# Residue replacements in a minibinder for 2-C-methyl-D-erythritol 2,4-cyclodiphosphate synthase

The target is 2-C-methyl-D-erythritol 2,4-cyclodiphosphate synthase from a Marinimicrobia bacterium.

Target sequence: MIKSGIGYDVHSLAEGEELIIGGVKINSPWGSVGHSDGDVLLHAIVDALLGAAKLGDIGMHFTSSDERWKGKESIYFLDHAALLVREQGFEIDYVDSTVILEEPKLADIIPEMVYKVSYTLQIDEAAVSIKATTTDKMGFIGRGEGVGAMAIATISK

Starting binder: DRKEERIEILFDLLETNLKLRRYFEREKREAKKDPDATEEEIEFYERMIKILMDLASGLYALVDKVADAA

Predicted structure:
């Protein structure tokens, strides 16, 4: 049985906040605003995994008002989501994703994101694809006001 | 408060658990590239990771129990 899920997340960017994407701190004067570390890519991947397993969404499992997750790194959301998927009897086969961010360029950092995601999910790096694009300066992402991510996850049993 | 402190201790354990899982995952990946590595060595790393994943599931369950306590 093969199932797929999708995930999508956006965060506002603000000066002086940290920018963390794919578990990697990015050198930028602007960072994500949120209750967690604001890691838009990990959030999209979590939603894709939970959706594929029909376990709901990130907000159902990692509620922003819940003190247990307040201030916790999104890598723990990813870790926990992967464990939940496996507890349902699934294997995690493949993750594809895209980060939508005008600045800074992410190309040199993507390998480290792939490393962190693959090690956390306990799957081969070859099973993790991370891409980056801009909106060619259009809309809130193009104006540097936000960052987005989308992901698809494929699981099987 | 006591609830918050208990949750922080549990996440300290989760952090260490994740570091150790990443260590064994690295060892497993290196062994798979090594023509001299044995199947038994790779199976050892896989068993260590499995045990640590089971412990992590338990630690997340404890977080939930502490957070839901009155």
């Amino acid at each position: 049985m093969i199932k797929s899920g999708i995930g999508y997340d956006v965060h506002s960017l603000a000066e002086g906040e940290e920018l963390i994407i794919g578990g990697v701190k990015i050198n930028s004067p602007w960072g994500s605003v949120g209750h967690s570390d604001g890691d838009v890519l990990l959030h999209a991947i979590v939603d894709a995994l939970l959706g594929a397993a029909k376990l709901g969404d990130i907000g159902m499992h990692f509620t922003s008002s819940d003190e247990r997750w307040k201030g916790k790194e999104s890598i723990y959301f990813l870790d926990h989501a992967a464990l939940l998927v496996r507890e349902q009897g699934f294997e995690i086969d493949y993750v594809d994703s895209t980060v939508i961010l005008e600045e800074p360029k992410l190309a040199d950092i993507i390998p480290e994101m792939v490393y962190k995601v693959s090690y956390t999910l306990q799957i081969d790096e070859a099973a993790v694809s991370i891409k980056a694009t801009t909106t060619d300066k259009m809309g809130f992402i193009g104006r540097g006001e936000g960052v987005g991510a989308m992901a698809i996850a494929t699981i099987s049993k | 408060d006591r609830k918050e402190e208990r949750i922080e201790i549990l996440f300290d354990l989760l952090e260490t658990n994740l570091k150790l899982r990443r260590y064994f995952e690295r060892e497993k990946r290196e062994a798979k590239k090594d023509p001299d590595a044995t199947e038994e060595e790779i199976e050892f790393y896989e068993r260590m990771i499995k045990i640590l994943m089971d412990l992590a599931s338990g630690l997340y369950a404890l977080v939930d129990k502490v957070a839901d306590a009155a």

All structures and outcomes here are computed predictions, and measured binding might differ.

## Candidate 1: Y60T

The Y60T variant is predicted to bind worse than the starting design, which remains the incumbent. Tyr60, on the binder's second helix, lies against target Trp69, Asp79, His80 and Leu83, and hydrogen bonds to Asp79 and the backbone of Tyr76. Threonine keeps only the Leu83 contact, and the binder shifts on the target. The short side chain seems unable to span this site.

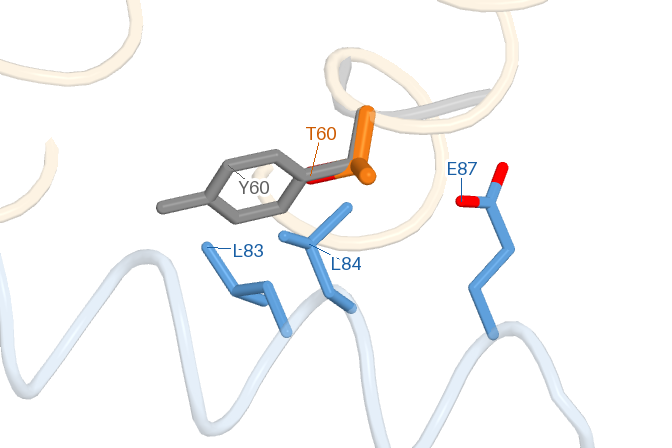
Y60T with target Leu83, Leu84 and Glu87, the old binder laid onto the new pose; the old side chain is gray, the new one orange and target residues blue. Here and below, any dashes link polar atoms that lie close in one sampled model; the text goes by what most predictions agree on, which may be fewer bonds.

## Candidate 2: F11A, E15Y and L18E

This variant is modelled as a far worse binder than the incumbent and is discarded. On the first helix, binder Phe11 normally meets target Trp69, Lys72 and Tyr76, Leu18 meets target Ile75, and Glu15 grazes target Tyr76. The variant cannot be placed reliably. Loss of hydrophobic surface is a plausible cause, although the replacements cannot be judged separately.

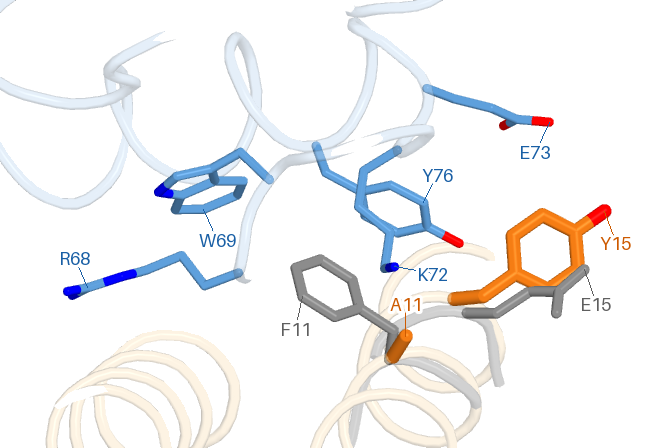
F11A and E15Y, laid onto the earlier design's pose, with target Arg68, Trp69, Lys72 and Tyr76.

## Candidate 3: R22I and E25F

For R22I with E25F, the predicted outcome is a gain of affinity. Both first-helix positions face target Tyr119. Binder Ile22 preserves that contact while giving up arginine's hydrogen bond to target Thr120, and Phe25 reaches beyond Tyr119 to target Gln122 and Ile123. Broader nonpolar contact may outweigh the hydrogen bonds lost here and at binder Arg29. This variant becomes the incumbent.

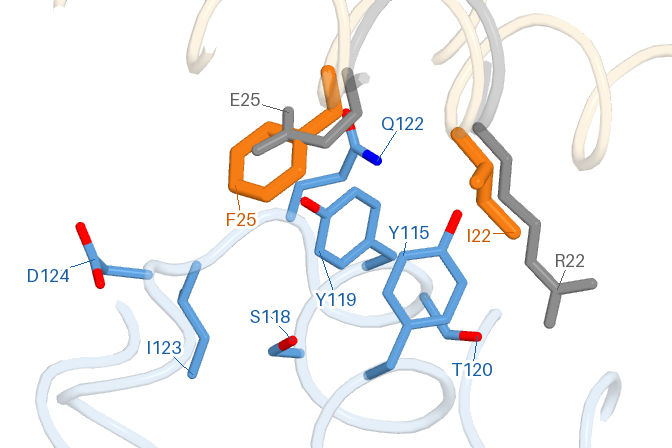
R22I and E25F with target Tyr119, Thr120, Gln122 and Ile123.

## Candidate 4: Y60M and D68L

The computed effect of this second-helix pair on binding is strongly detrimental. Binder Met60 still touches target Trp69 and His80 but lacks tyrosine's hydrogen bonds. Binder Leu68 makes no lasting contact, whereas aspartate forms a salt bridge with target Arg68. Either polar loss could contribute, and neither replacement is kept.

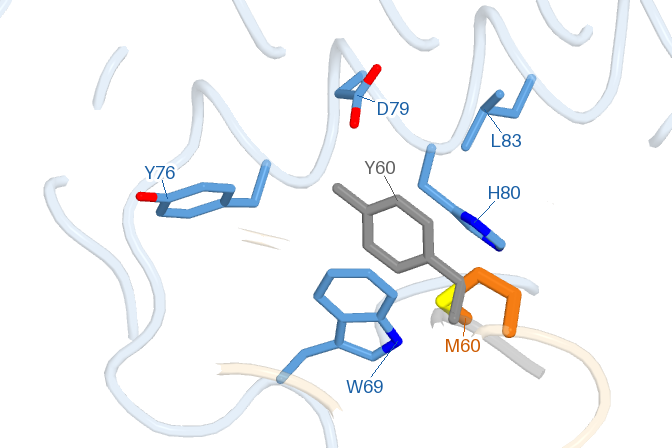
Y60M among target Trp69, Tyr76, Asp79, His80 and Leu83.

## Candidate 5: R21E and S57I

The variant is expected to bind far worse, so the incumbent stands. Binder Arg21 forms a salt bridge with target Asp79, and binder Ser57 hydrogen bonds to target Glu87. No dependable arrangement emerges for the variant, but glutamate would presumably repel Asp79, and an isoleucine side chain cannot donate a hydrogen bond.

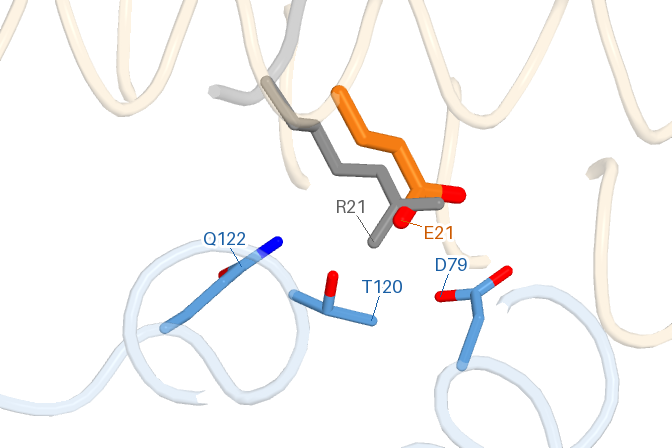
R21E with target Asp79, Thr120 and Gln122.

## Candidate 6: S57D

S57D gives a worse predicted binder than the incumbent and is dropped. Binder Asp57 still touches target Glu87, but the hydrogen bond gives way to neighboring negative charges. Repulsion and the missing hydroxyl are the likely costs.

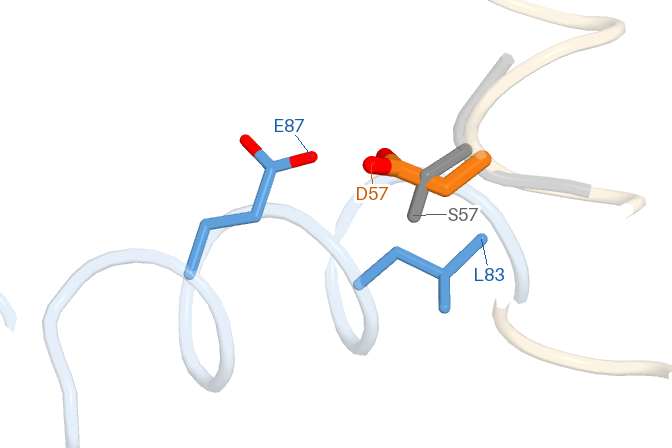
S57D beside target Leu83 and Glu87.

## Candidate 7: Y60Q

For Y60Q, the prediction is a large loss of affinity. Binder Gln60 hydrogen bonds to target His80 and touches Leu83, but no longer engages Trp69, Tyr76 or Asp79. Binder Phe11 and Leu18 also lose target Tyr76 and Ile75, respectively. A polar tip apparently cannot substitute for a ring and hydroxyl together, and tyrosine stays.

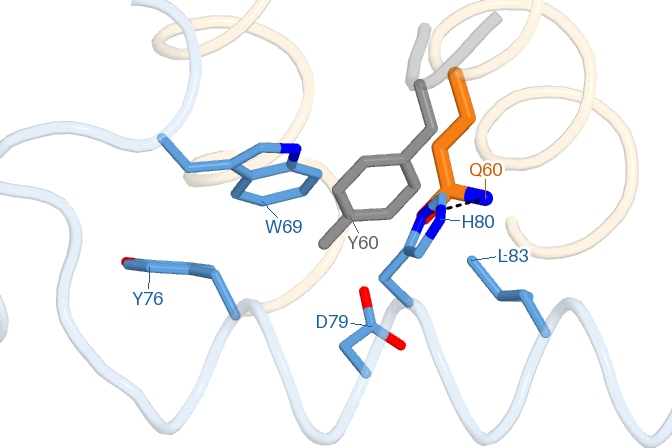
Y60Q among target Trp69, Tyr76, Asp79, His80 and Leu83.

## Candidate 8: I49Q

The modelled effect of I49Q on binding is about neutral. Isoleucine and glutamine alike only brush target Gln122, suggesting that this second-helix position contributes little. The incumbent keeps Ile49.

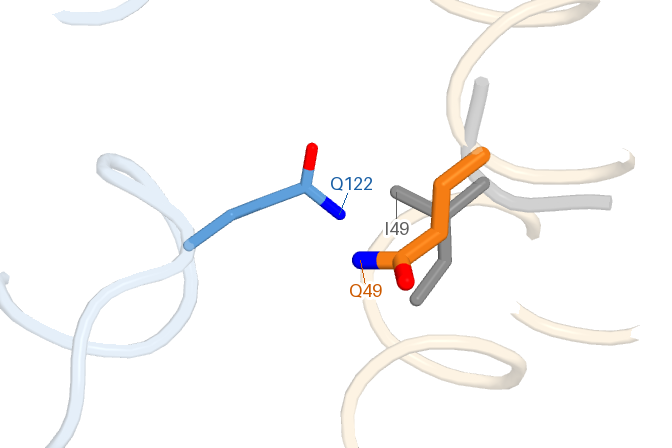
I49Q beside target Gln122.

## Candidate 9: S57D and Y60H

This variant is predicted to bind far worse and is set aside. Its placement is too uncertain to reveal new contacts. Aspartate at binder position 57 is already unfavorable alone, and the shorter histidine may add to the damage by missing tyrosine's hydrogen bonds to target Tyr76 and Asp79.

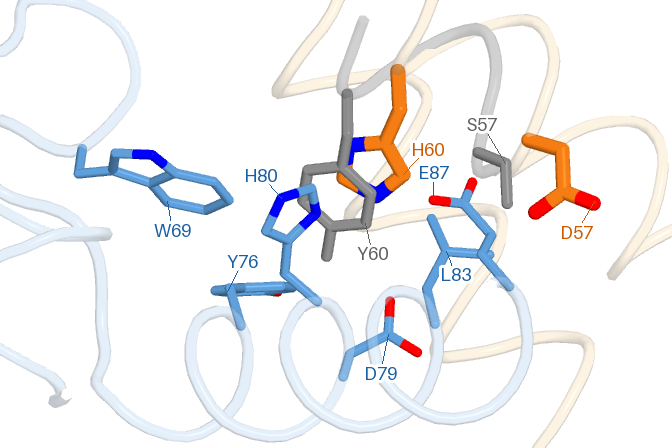
S57D and Y60H with target Trp69, Tyr76, Asp79, His80, Leu83 and Glu87.

## Candidate 10: L14W

L14W is computed to make a worse binder than the incumbent and is not retained. Leu14, on the binder's first helix, scarcely reaches target Tyr76. Tryptophan rests against target Ile75 and Tyr76 and hydrogen bonds to Asp79. However, binder Leu18 loses target Ile75, and binder Met53 loses target Leu83 and Arg86. The bulky ring may gain its contacts by displacing others.

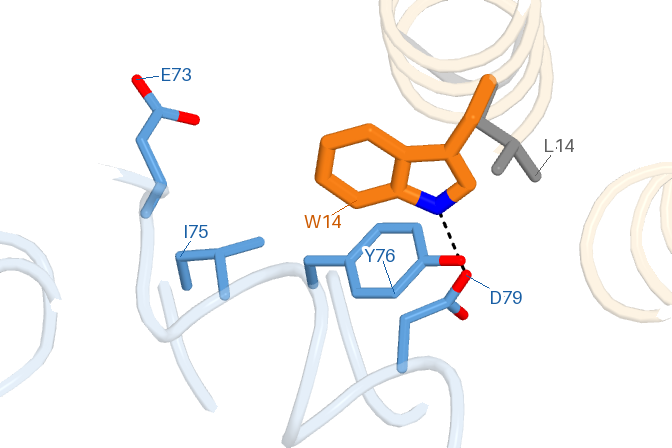
L14W with target Glu73, Ile75, Tyr76 and Asp79.

## Candidate 11: E15S and R29I

For this first-helix pair, the expected outcome is essentially unchanged affinity. Binder Ser15 turns a glancing contact with target Tyr76 into a hydrogen bond, while position 29 exchanges target Glu125 for Tyr119. These changes may be minor or may offset each other, and the incumbent stands.

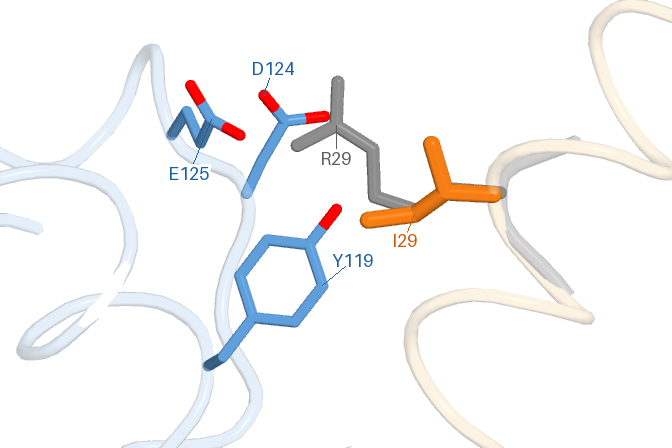
R29I with target Tyr119, Asp124 and Glu125.

## Candidate 12: R21K

The predicted effect of R21K on binding is favorable, and it joins the incumbent. Lysine preserves arginine's salt bridge with target Asp79 and the backbone hydrogen bond to target Gln122, so its own contacts do not explain the gain. Binder Leu18 now touches Asp79 and binder Met53 touches Gln122, hinting that the slimmer cation lets the surfaces settle together.

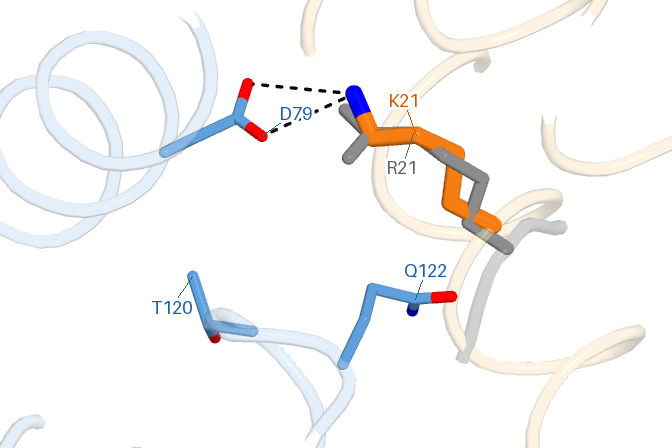
R21K with target Asp79, Thr120 and Gln122.

## Candidate 13: E15Q, V63A and D64H

The variant binds worse in the prediction and is discarded. Binder Gln15 makes fuller contact with target Tyr76, but near the end of the second helix, Ala63 hardly reaches target Arg68, which valine contacts. Binder His64 meets target His80 and trades aspartate's salt bridge with Arg68 for a hydrogen bond. A looser hold on that arginine may explain the combined result.

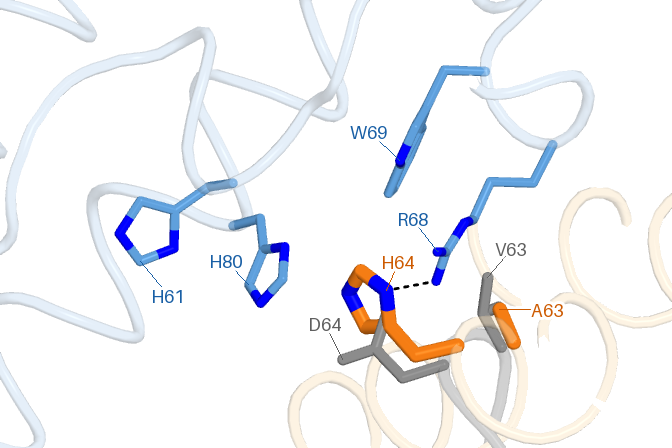
V63A and D64H with target His61, Arg68, Trp69 and His80.

## Candidate 14: R29M, M53R and S57T

This combination is modelled as a better binder than the incumbent and succeeds it. On the second helix, Arg53 retains methionine's contacts with target Leu83 and Arg86 and adds a hydrogen bond to Gln122, despite the nearby positive charge of Arg86. Binder Thr57 preserves the hydrogen bond to target Glu87. Binder Met29 gives up the incumbent's hydrogen bond to target Tyr119 and salt bridge with Asp124. Gains around Gln122 may compensate, but no single replacement can be credited.

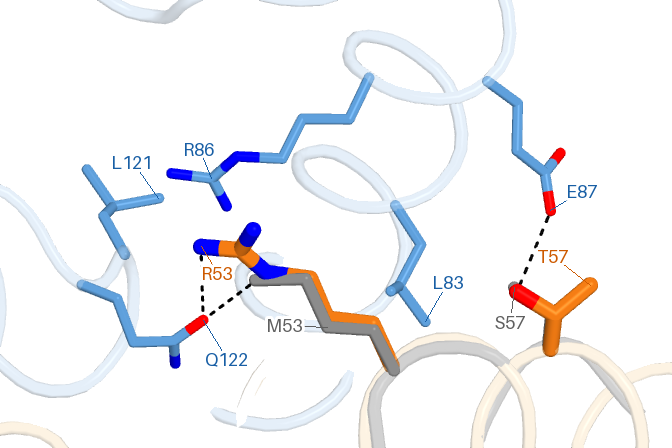
M53R and S57T with target Leu83, Arg86, Glu87 and Gln122.

## Candidate 15: G58A

For G58A, the computed outcome is no appreciable change in affinity. Neither residue at this second-helix position makes sustained contact with the target, and the incumbent keeps glycine.

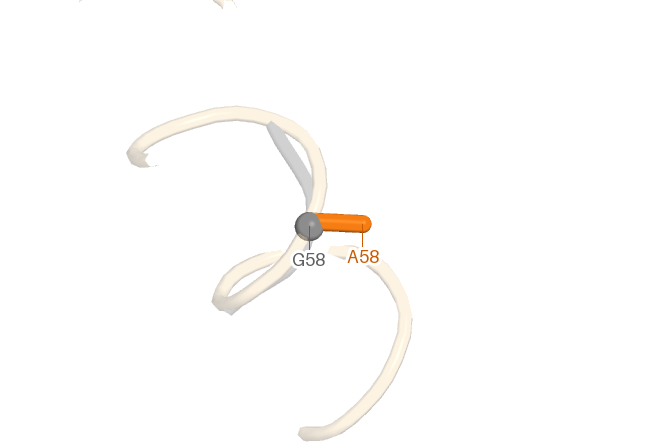
G58A, with no target residue close enough to be drawn.

## Candidate 16: E8D, F25W and V63A

The expected effect on binding is favorable, and all three replacements enter the incumbent. Binder Trp25 keeps phenylalanine's contacts and adds a hydrogen bond to the backbone of target Ile123, plausibly through its indole NH. Binder Asp8 maintains the salt bridge with target Lys72, and Ala63 here stays against target Arg68. Elsewhere, binder Lys3 gains a salt bridge with target Glu67, while binder Asp68 loses its bridge to target Arg68. The tryptophan offers an appealing explanation, but it is not tested alone.

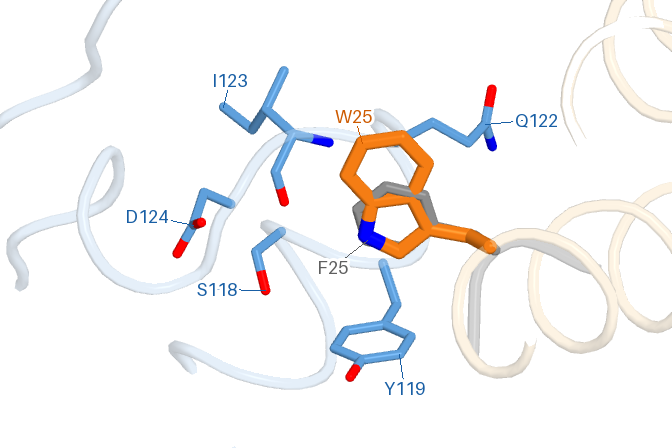
F25W with target Ser118, Tyr119, Gln122 and Ile123.

## Candidate 17: K3R, F11Y and A63R

The variant is predicted to bind worse, leaving the incumbent in place. Binder Arg3 loses the salt bridge with target Glu67, and Tyr11 keeps target Trp69 and Tyr76 but releases Arg68 and Lys72. Binder Arg63 hydrogen bonds to target His80 instead of touching Arg68, perhaps avoiding the like charge. Binder Trp25 also loses its hydrogen bond, so the cost may be spread across the interface.

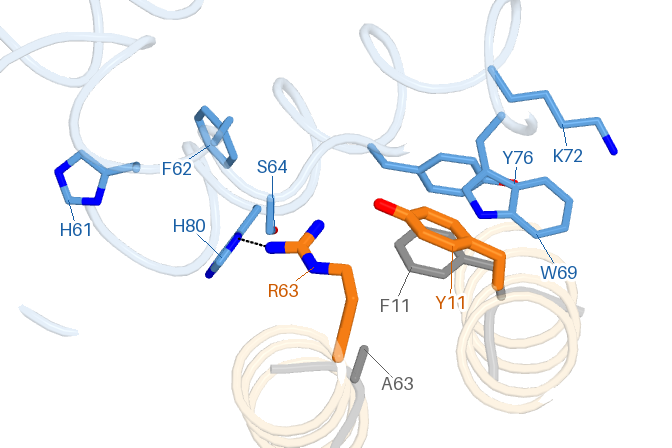
F11Y and A63R with target Trp69, Lys72, Tyr76 and His80.

## The design with E8D, R21K, R22I, E25W, R29M, M53R, S57T and V63A

Candidate 16 is the best overall, building on candidates 3, 12 and 14. It is predicted to bind far better than the starting design, with a confidently modelled interface.

Final binder: DRKEERIDILFDLLETNLKLKIYFWREKMEAKKDPDATEEEIEFYERMIKILRDLATGLYALADKVADAA

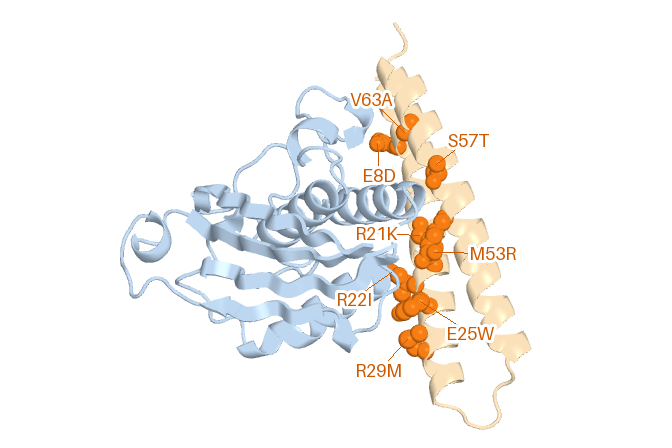
The final complex, with the target pale blue, the binder pale orange and side chains that differ from the start as orange spheres.

The predictions favor aromatic anchors on both binder helices. Tyr60 supplies a ring and a hydroxyl to the site around target Trp69, Asp79 and His80, and every candidate that replaces it fares worse. Binder Phe11 covers target Trp69 and Tyr76, with Leu18 against target Ile75. Binder Ile22 and Trp25 present nonpolar surface to target Tyr119, and the tryptophan also bonds to the target backbone.

Around these anchors, the favored designs complement the target's polar groups. They place lysine at binder position 21 opposite Asp79, acids at 8 and 64 opposite Lys72 and Arg68, a small hydroxyl side chain at 57 opposite Glu87, and a long hydrogen bond donor at 53 reaching Gln122. Binder positions 49 and 58 appear indifferent to the replacements tried.

The predictions disfavor an acid at binder position 57 and tryptophan at 14. On the less direct evidence of combined replacements, they also argue against reversing the charge at 21, removing the acid at 64, or stripping hydrophobic surface from 11 and 18.